The target is a glutaredoxin domain-containing protein from Gammaproteobacteria, with the sequence: MSIIRFILGRIILILNQLTLPKPVARTAEQQIQINQLTQQLSLYEMLACPYCVKVRREFFRLGLNITTVDVKKNPAEMDRLVQHGGKFQVPCLKIVAQDDTIWLYESEQIIQHVHALLET

The starting binder is a nanobody, numbered sequentially along its chain: QVQLQESGGGLVQPGGSLRLSCAASGSISDIIVMGWYRQAPGKQREPVAISSRRGTTTYAEPVKGRFTISRDNAQNKVYLQMNSLKPEDTAVYYCWLLDFDTPEYSWGQGTQVTVSS

Predicted complex (target, then binder):
Amino acid sequence: MSIIRFILGRIILILNQLTLPKPVARTAEQQIQINQLTQQLSLYEMLACPYCVKVRREFFRLGLNITTVDVKKNPAEMDRLVQHGGKFQVPCLKIVAQDDTIWLYESEQIIQHVHALLET
Amino acid sequence: QVQLQESGGGLVQPGGSLRLSCAASGSISDIIVMGWYRQAPGKQREPVAISSRRGTTTYAEPVKGRFTISRDNAQNKVYLQMNSLKPEDTAVYYCWLLDFDTPEYSWGQGTQVTVSS
């Protein structure tokens, strides 16, 4: 069982690497502004999760420098995701606001959120 | 230092309509994105609608075709027109925004929408 999951994970990562999309070109000044807009965001994820790969590919295409948190490698962060987000599910975008934190699940919702930020 | 105030919630029958309003005040330079989340009892907050700076709108699947987001940039307001309301739309609705010069997400206090037969 674990051998099959390991092999599938390796295949997903290899296919991702071989098919990376072309990133958006920006000036350095534009990139600093984008980094500021996304500094409150963290992607809770697992490296070989297919939906997480989908989100990371779109972040790469958009040139986003969003922090990733690997919940397999960080048990305390896995616990935080379950307790405060409400379920163990990745990908999940953590959004830090003034007096609150929002946990946005579902890869499509995460992608839609960052698209809205970038439509300037 | 942005403050958000929602209004327009209330009790409505299934099939009815409500229009939510959100007024933004404080240190606002250029609102990048505004939108609405909702939280039903015992559930997680979920996105409802997003309006980008250029006016592109995105809707969560359960509300497509029934809800319409709009914004008034001159008055720093966002609206949510909710038509054909269903009991499953019962939730607290929160307005939110991200401003450009102070890239910090801001939330309102929420307004209760109750749809009951």

All structures and binding effects described here are computed predictions rather than measurements.

The first step combines S52T and R53A in CDR2 with L98V and P103G in CDR3, and the prediction reads as a large loss in affinity. Beforehand, binder Ser52 hydrogen-bonds to target Glu119 and binder Pro103 rests against target Gln36 and Leu37, while the other replaced residues only graze the surface. The variant cannot be placed reliably, so no single replacement can be blamed. The starting design remains the incumbent, the best design so far.

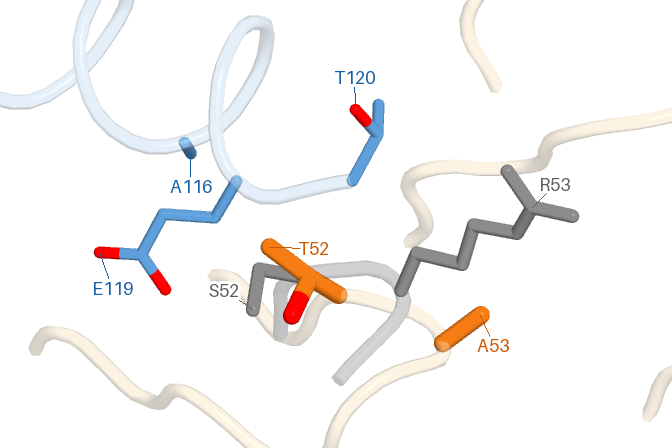
S52T and R53A, overlaid on the earlier pose near target Ala116, Glu119 and Thr120, with old side chains gray, new ones orange and target residues blue. Here and below, any dashes link polar atoms that lie close in one sampled model; the text goes by what most predictions agree on, which may be fewer bonds.

Introducing T58Y into CDR2 greatly increases predicted affinity. Binder Thr58 meets only target Gln112, whereas the tyrosine lies along the target helix over Gln112, His115 and Ala116 and hydrogen-bonds to Glu119. The gain plausibly comes from a ring broad enough to cover the helix and long enough to carry a hydroxyl to the carboxylate. This variant becomes the incumbent.

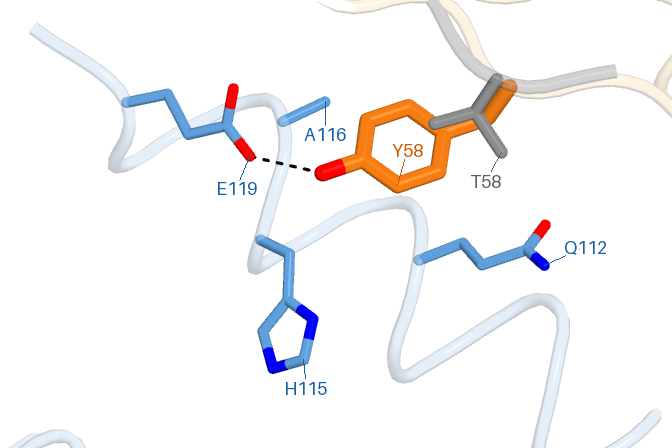
T58Y beside target Gln112, His115, Ala116 and Glu119.

When it comes to S52T alone, modelled binding gets worse. Binder Ser52 touches target Ala116 and hydrogen-bonds to Glu119; threonine lies against both but loses the bond. Its extra methyl group may turn the hydroxyl away in this setting, and the serine stays.

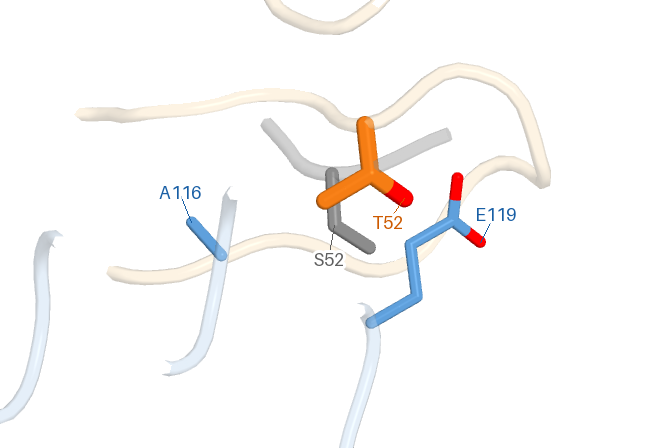
S52T beside target Ala116 and Glu119.

Against this target, I31K and I32N in CDR1, together with L98F and F100G in CDR3, make for a better predicted binder. Binder Phe98 settles against target Leu37 and Leu117, which Leu98 only brushed. Binder Asn32 gives up the contact with target Leu117, binder Gly100 gives up that with target Gln33, and binder Lys31 just reaches target Thr120. Elsewhere, binder Arg53 gains hydrogen bonds to the target backbone at Glu119 and Thr120, while CDR3 loses its bonds to target Gln98. Fuller coverage of the leucines is a plausible cause, but no replacement is isolated. All four are carried forward.

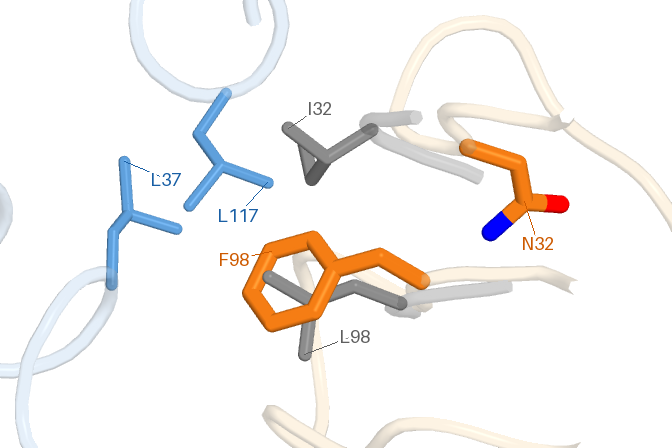
L98F and I32N beside target Leu37 and Leu117.

The T56N variant is assessed next, and its computed binding is on par with the incumbent's. Both threonine and asparagine at this CDR2 position touch target Glu119 and hydrogen-bond to it, suggesting that either small polar side chain serves. Binder Arg53 loses its bonds to the target backbone at no evident cost. Thr56 is retained in the binder.

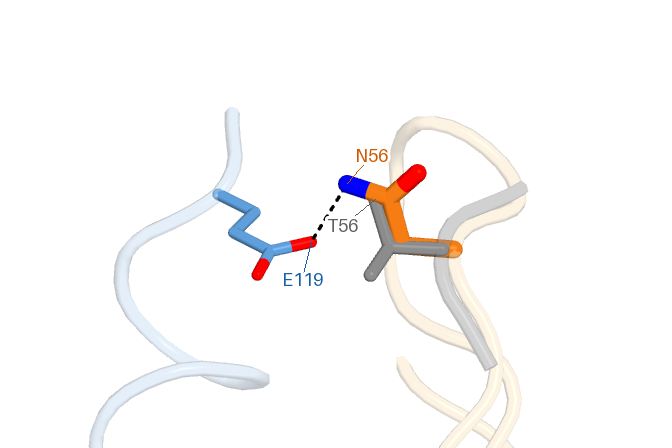
T56N beside target Glu119.

For Y105R in CDR3, the prediction reads as a large loss in affinity. Binder Tyr105 sits among target Gln40, Leu41, Ile95, Ala97 and His113 and hydrogen-bonds to the histidine. The variant has no dependable pose, but a flexible, charged arginine seems poorly matched to this largely nonpolar site. The incumbent stands.

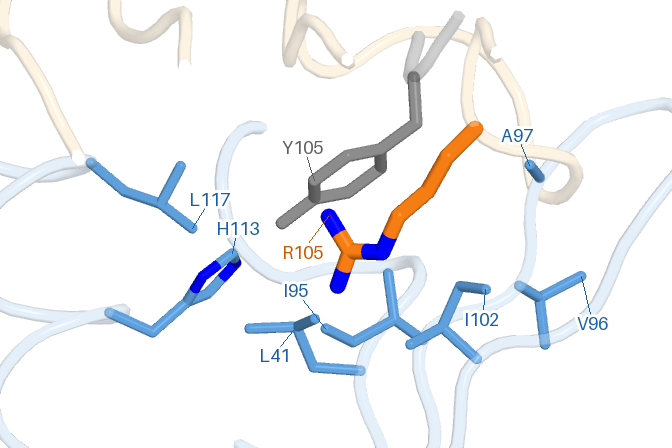
Y105R, overlaid on the earlier pose near target Leu41, Ile95, Ala97 and His113.

Introducing S52L sharply decreases predicted affinity, and the replacement is discarded. Binder Ser52 lies close against target Ala116 and Glu119, bonding to the latter. Leucine has no hydroxyl and may be too bulky for the space, although the complex is too uncertain to show this.

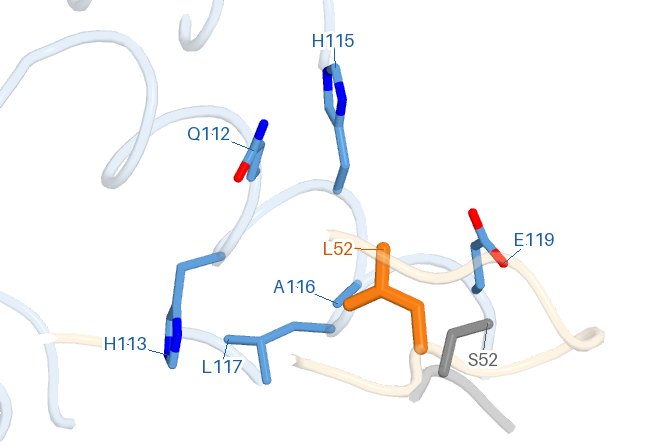
S52L, overlaid on the earlier pose near target His115, Ala116 and Glu119.

As for E104D in CDR3, modelled binding stays about where it was. Binder Glu104 skims target Gln40 and Gln98, and the shorter aspartate hydrogen-bonds to both. Losses elsewhere may offset this, including the bond from the backbone of binder Pro103 to target Gln40 and the contact of binder Tyr105 with target Leu41. The glutamate is kept.

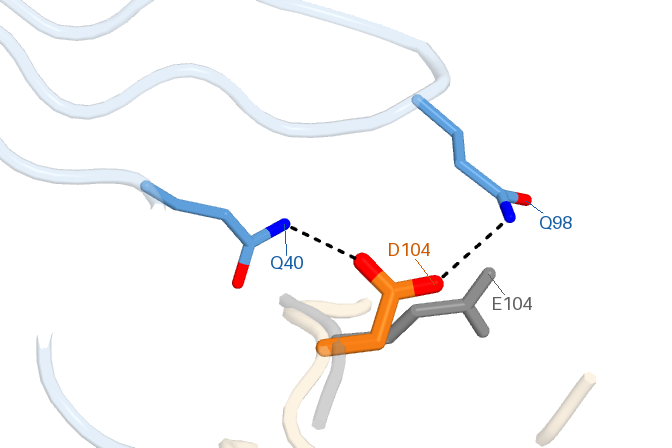
E104D beside target Gln40 and Gln98.

Against the target, Y105F makes for a far worse predicted binder. The ring still meets target Gln40, Ile95 and Ala97 and now touches Leu117, but it loses contact with Leu41 and His113, along with the hydrogen bond to the histidine. Since only a hydroxyl is removed, that bond appears to be a major part of the tyrosine's contribution. The incumbent keeps its tyrosine.

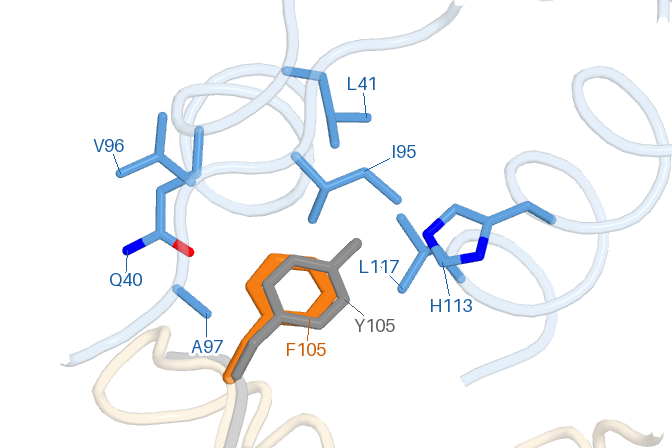
Y105F among target Gln40, Ile95, Ala97, His113 and Leu117.

The next variant assessed is W96H, whose computed binding is much weaker than the incumbent's. Binder Trp96, in CDR3, lies against target His113. The histidine variant yields no trustworthy placement and is set aside; its smaller, more polar ring probably cannot supply the broad surface of the indole.

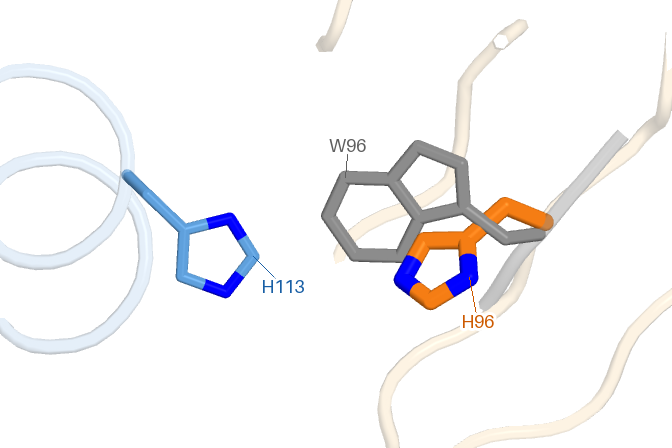
W96H, overlaid on the earlier pose near target His113.

The predicted reading of F98I is a loss in affinity, so binder Phe98 stays. Both side chains contact target Leu37 and Leu117, leaving the result unexplained by direct contacts. Binder Gln1 and Arg53 lose hydrogen bonds, though those of Arg53 also vanish harmlessly with T56N. A flat ring may simply cover the leucines better than a branched chain.

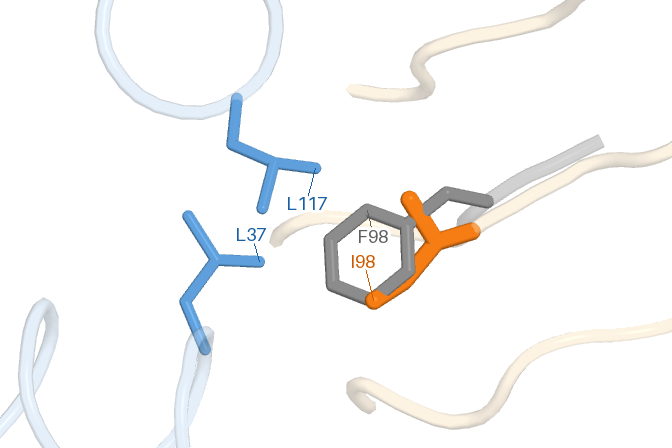
F98I beside target Leu37 and Leu117.

Introducing Y105G greatly decreases expected affinity, and the incumbent is unchanged. Glycine removes both the ring that occupies the site around target Ile95 and Ala97 and the hydroxyl that bonds to target His113. It may also loosen CDR3, but no reliable structure emerges to confirm this.

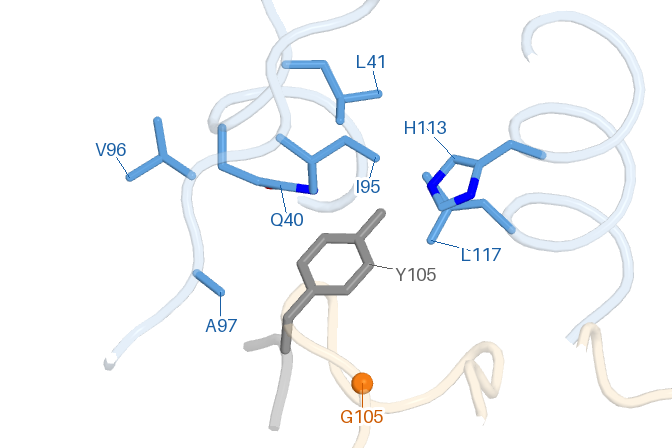
Y105G with target Gln40, Leu41, Ile95, Ala97 and His113.

When it comes to W96T, modelled binding gets much worse, and the tryptophan is retained. The variant's position on the target is unresolved, but threonine is probably too short to reproduce the contact with target His113. Together with W96H, this suggests a need for a large side chain.

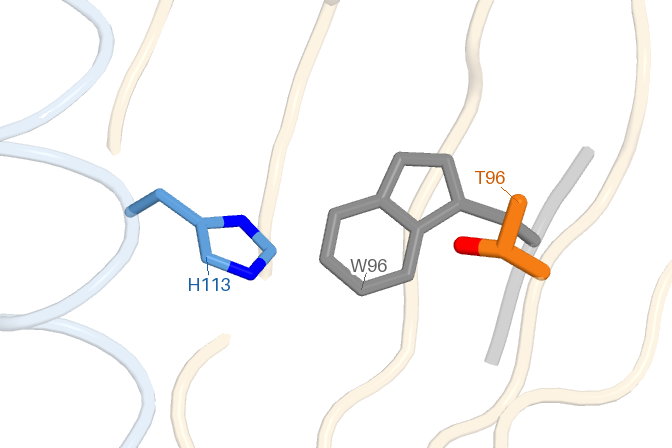
W96T with target His113.

Against the target, P103G alone makes for an essentially unchanged binder in the prediction. Binder Pro103 hydrogen-bonds through its backbone to target Gln40, whereas glycine makes only glancing contact with target Gln36, Leu37 and Gln40. Neither that bond nor the rigid ring seems essential, but the replacement is not adopted.

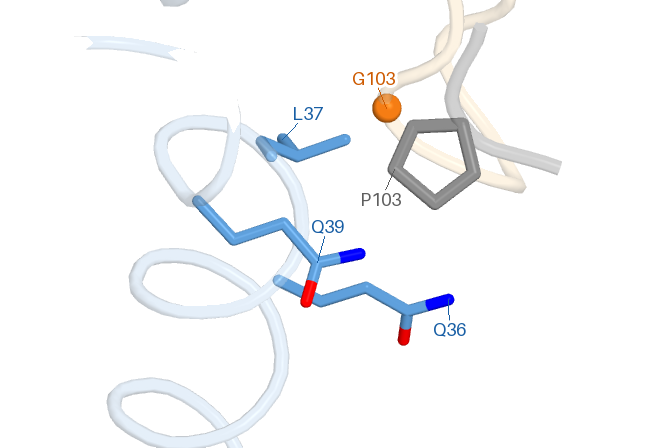
P103G beside target Gln36, Leu37 and Gln39.

S52T is assessed again, now on the current incumbent, and its predicted binding is stronger. This time threonine preserves the serine's hydrogen bond to target Glu119, as well as the packing against that residue and Ala116. Binder Ile50 gains contact with target Ala116 and binder Phe98 with target Thr120, while binder Gln1 and Arg53 lose hydrogen bonds. The background differs from that of the third step only by I31K, I32N, L98F and F100G, which presumably shift the fit enough to accommodate the methyl group. The variant becomes the incumbent.

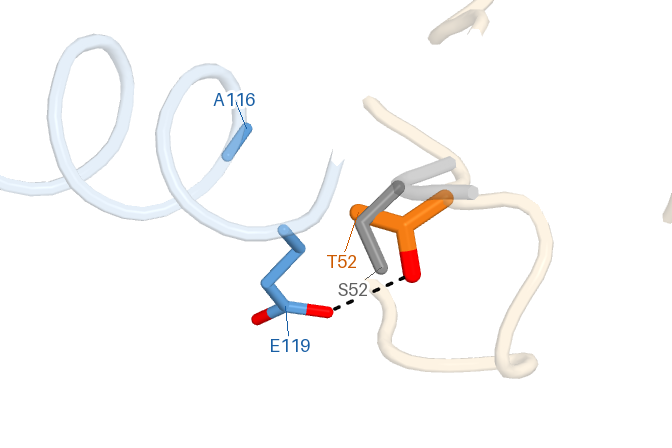
S52T beside target Ala116 and Glu119.

For K31L, R53S, Y58R and P103G together, the prediction reads as a large loss in affinity. In the incumbent, Lys31 touches target Thr120, binder Arg53 has no stable partner, binder Pro103 bonds to target Gln40, and binder Tyr58 spans the target helix from Gln112 to Glu119. Losing the tyrosine is the likeliest cause, given its earlier benefit, but the variant has no credible pose and the effects cannot be separated. None is kept.

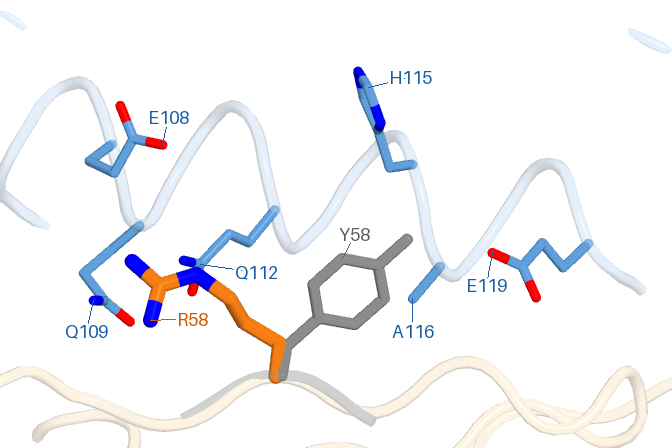
Y58R, overlaid on the earlier pose near target Gln112, His115, Ala116 and Glu119.

Introducing K31T, R54Y, T56I and Y105D together steeply decreases predicted affinity, and the incumbent stands. Binder Arg54 hardly engages the target, but the step also removes the side chains that touch target Thr120 (binder Lys31) and bond to target Glu119 (binder Thr56) and His113 (binder Tyr105). The new contacts cannot be established. Judging from the other replacements of Tyr105, aspartate there could suffice to explain the loss, though it is not tested alone.

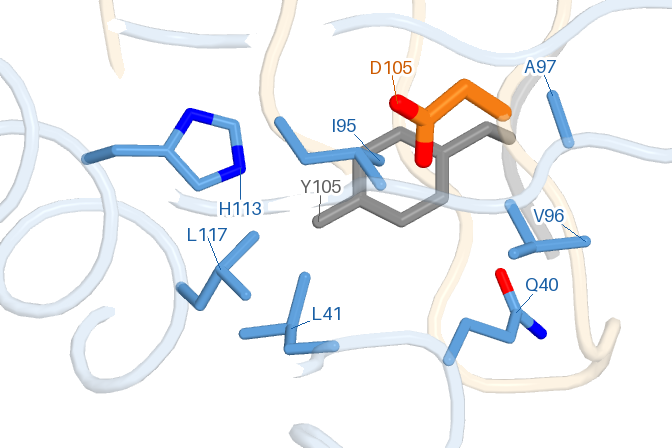
Y105D, overlaid on the earlier pose near target Gln40, Ile95, Ala97 and His113.

The best design overall carries I31K, I32N, S52T, T58Y, L98F and F100G and is predicted to bind far better than the starting nanobody: QVQLQESGGGLVQPGGSLRLSCAASGSISDKNVMGWYRQAPGKQREPVAISTRRGTTYYAEPVKGRFTISRDNAQNKVYLQMNSLKPEDTAVYYCWLFDGDTPEYSWGQGTQVTVSS

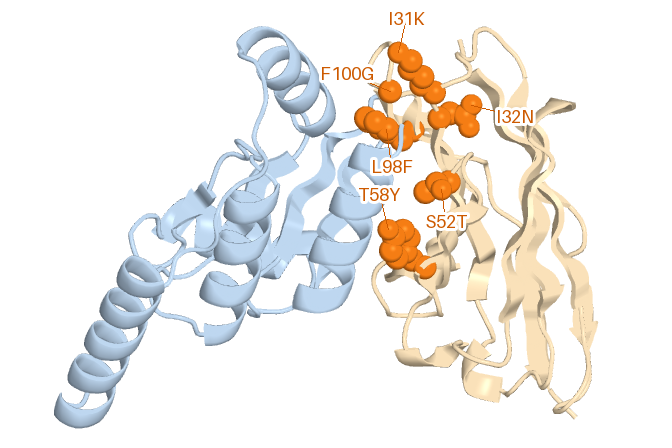
The final complex, with the target pale blue, the binder pale orange and side chains that differ from the start as orange spheres.

The predictions favor a binder that lays aromatic side chains along and beside the target's C-terminal helix. Binder position 58 is best served by a tyrosine covering target Gln112, His115 and Ala116 and bonding to Glu119. Binder position 105 calls for both ring and hydroxyl, the ring against target Ile95 and Ala97 and the hydroxyl toward His113. Tryptophan suits binder position 96, against the same histidine, and phenylalanine is preferred to isoleucine at 98, over target Leu37 and Leu117.

Around target Glu119, the predictions favor small hydrogen-bond donors: threonine or asparagine at binder position 56, and serine or threonine at 52, with threonine ahead only in the background where it keeps the bond. The framework adds contacts that no step tests, including binder Tyr37 and Trp107 against target Ile102 and a salt bridge from binder Arg45 to target Asp100. Binder positions 103 and 104 tolerate the single replacements tried, without benefit. The changes to avoid in the binder are a bulky nonpolar residue at 52, a smaller side chain at 96 or 98, and replacement of Tyr105, even by phenylalanine.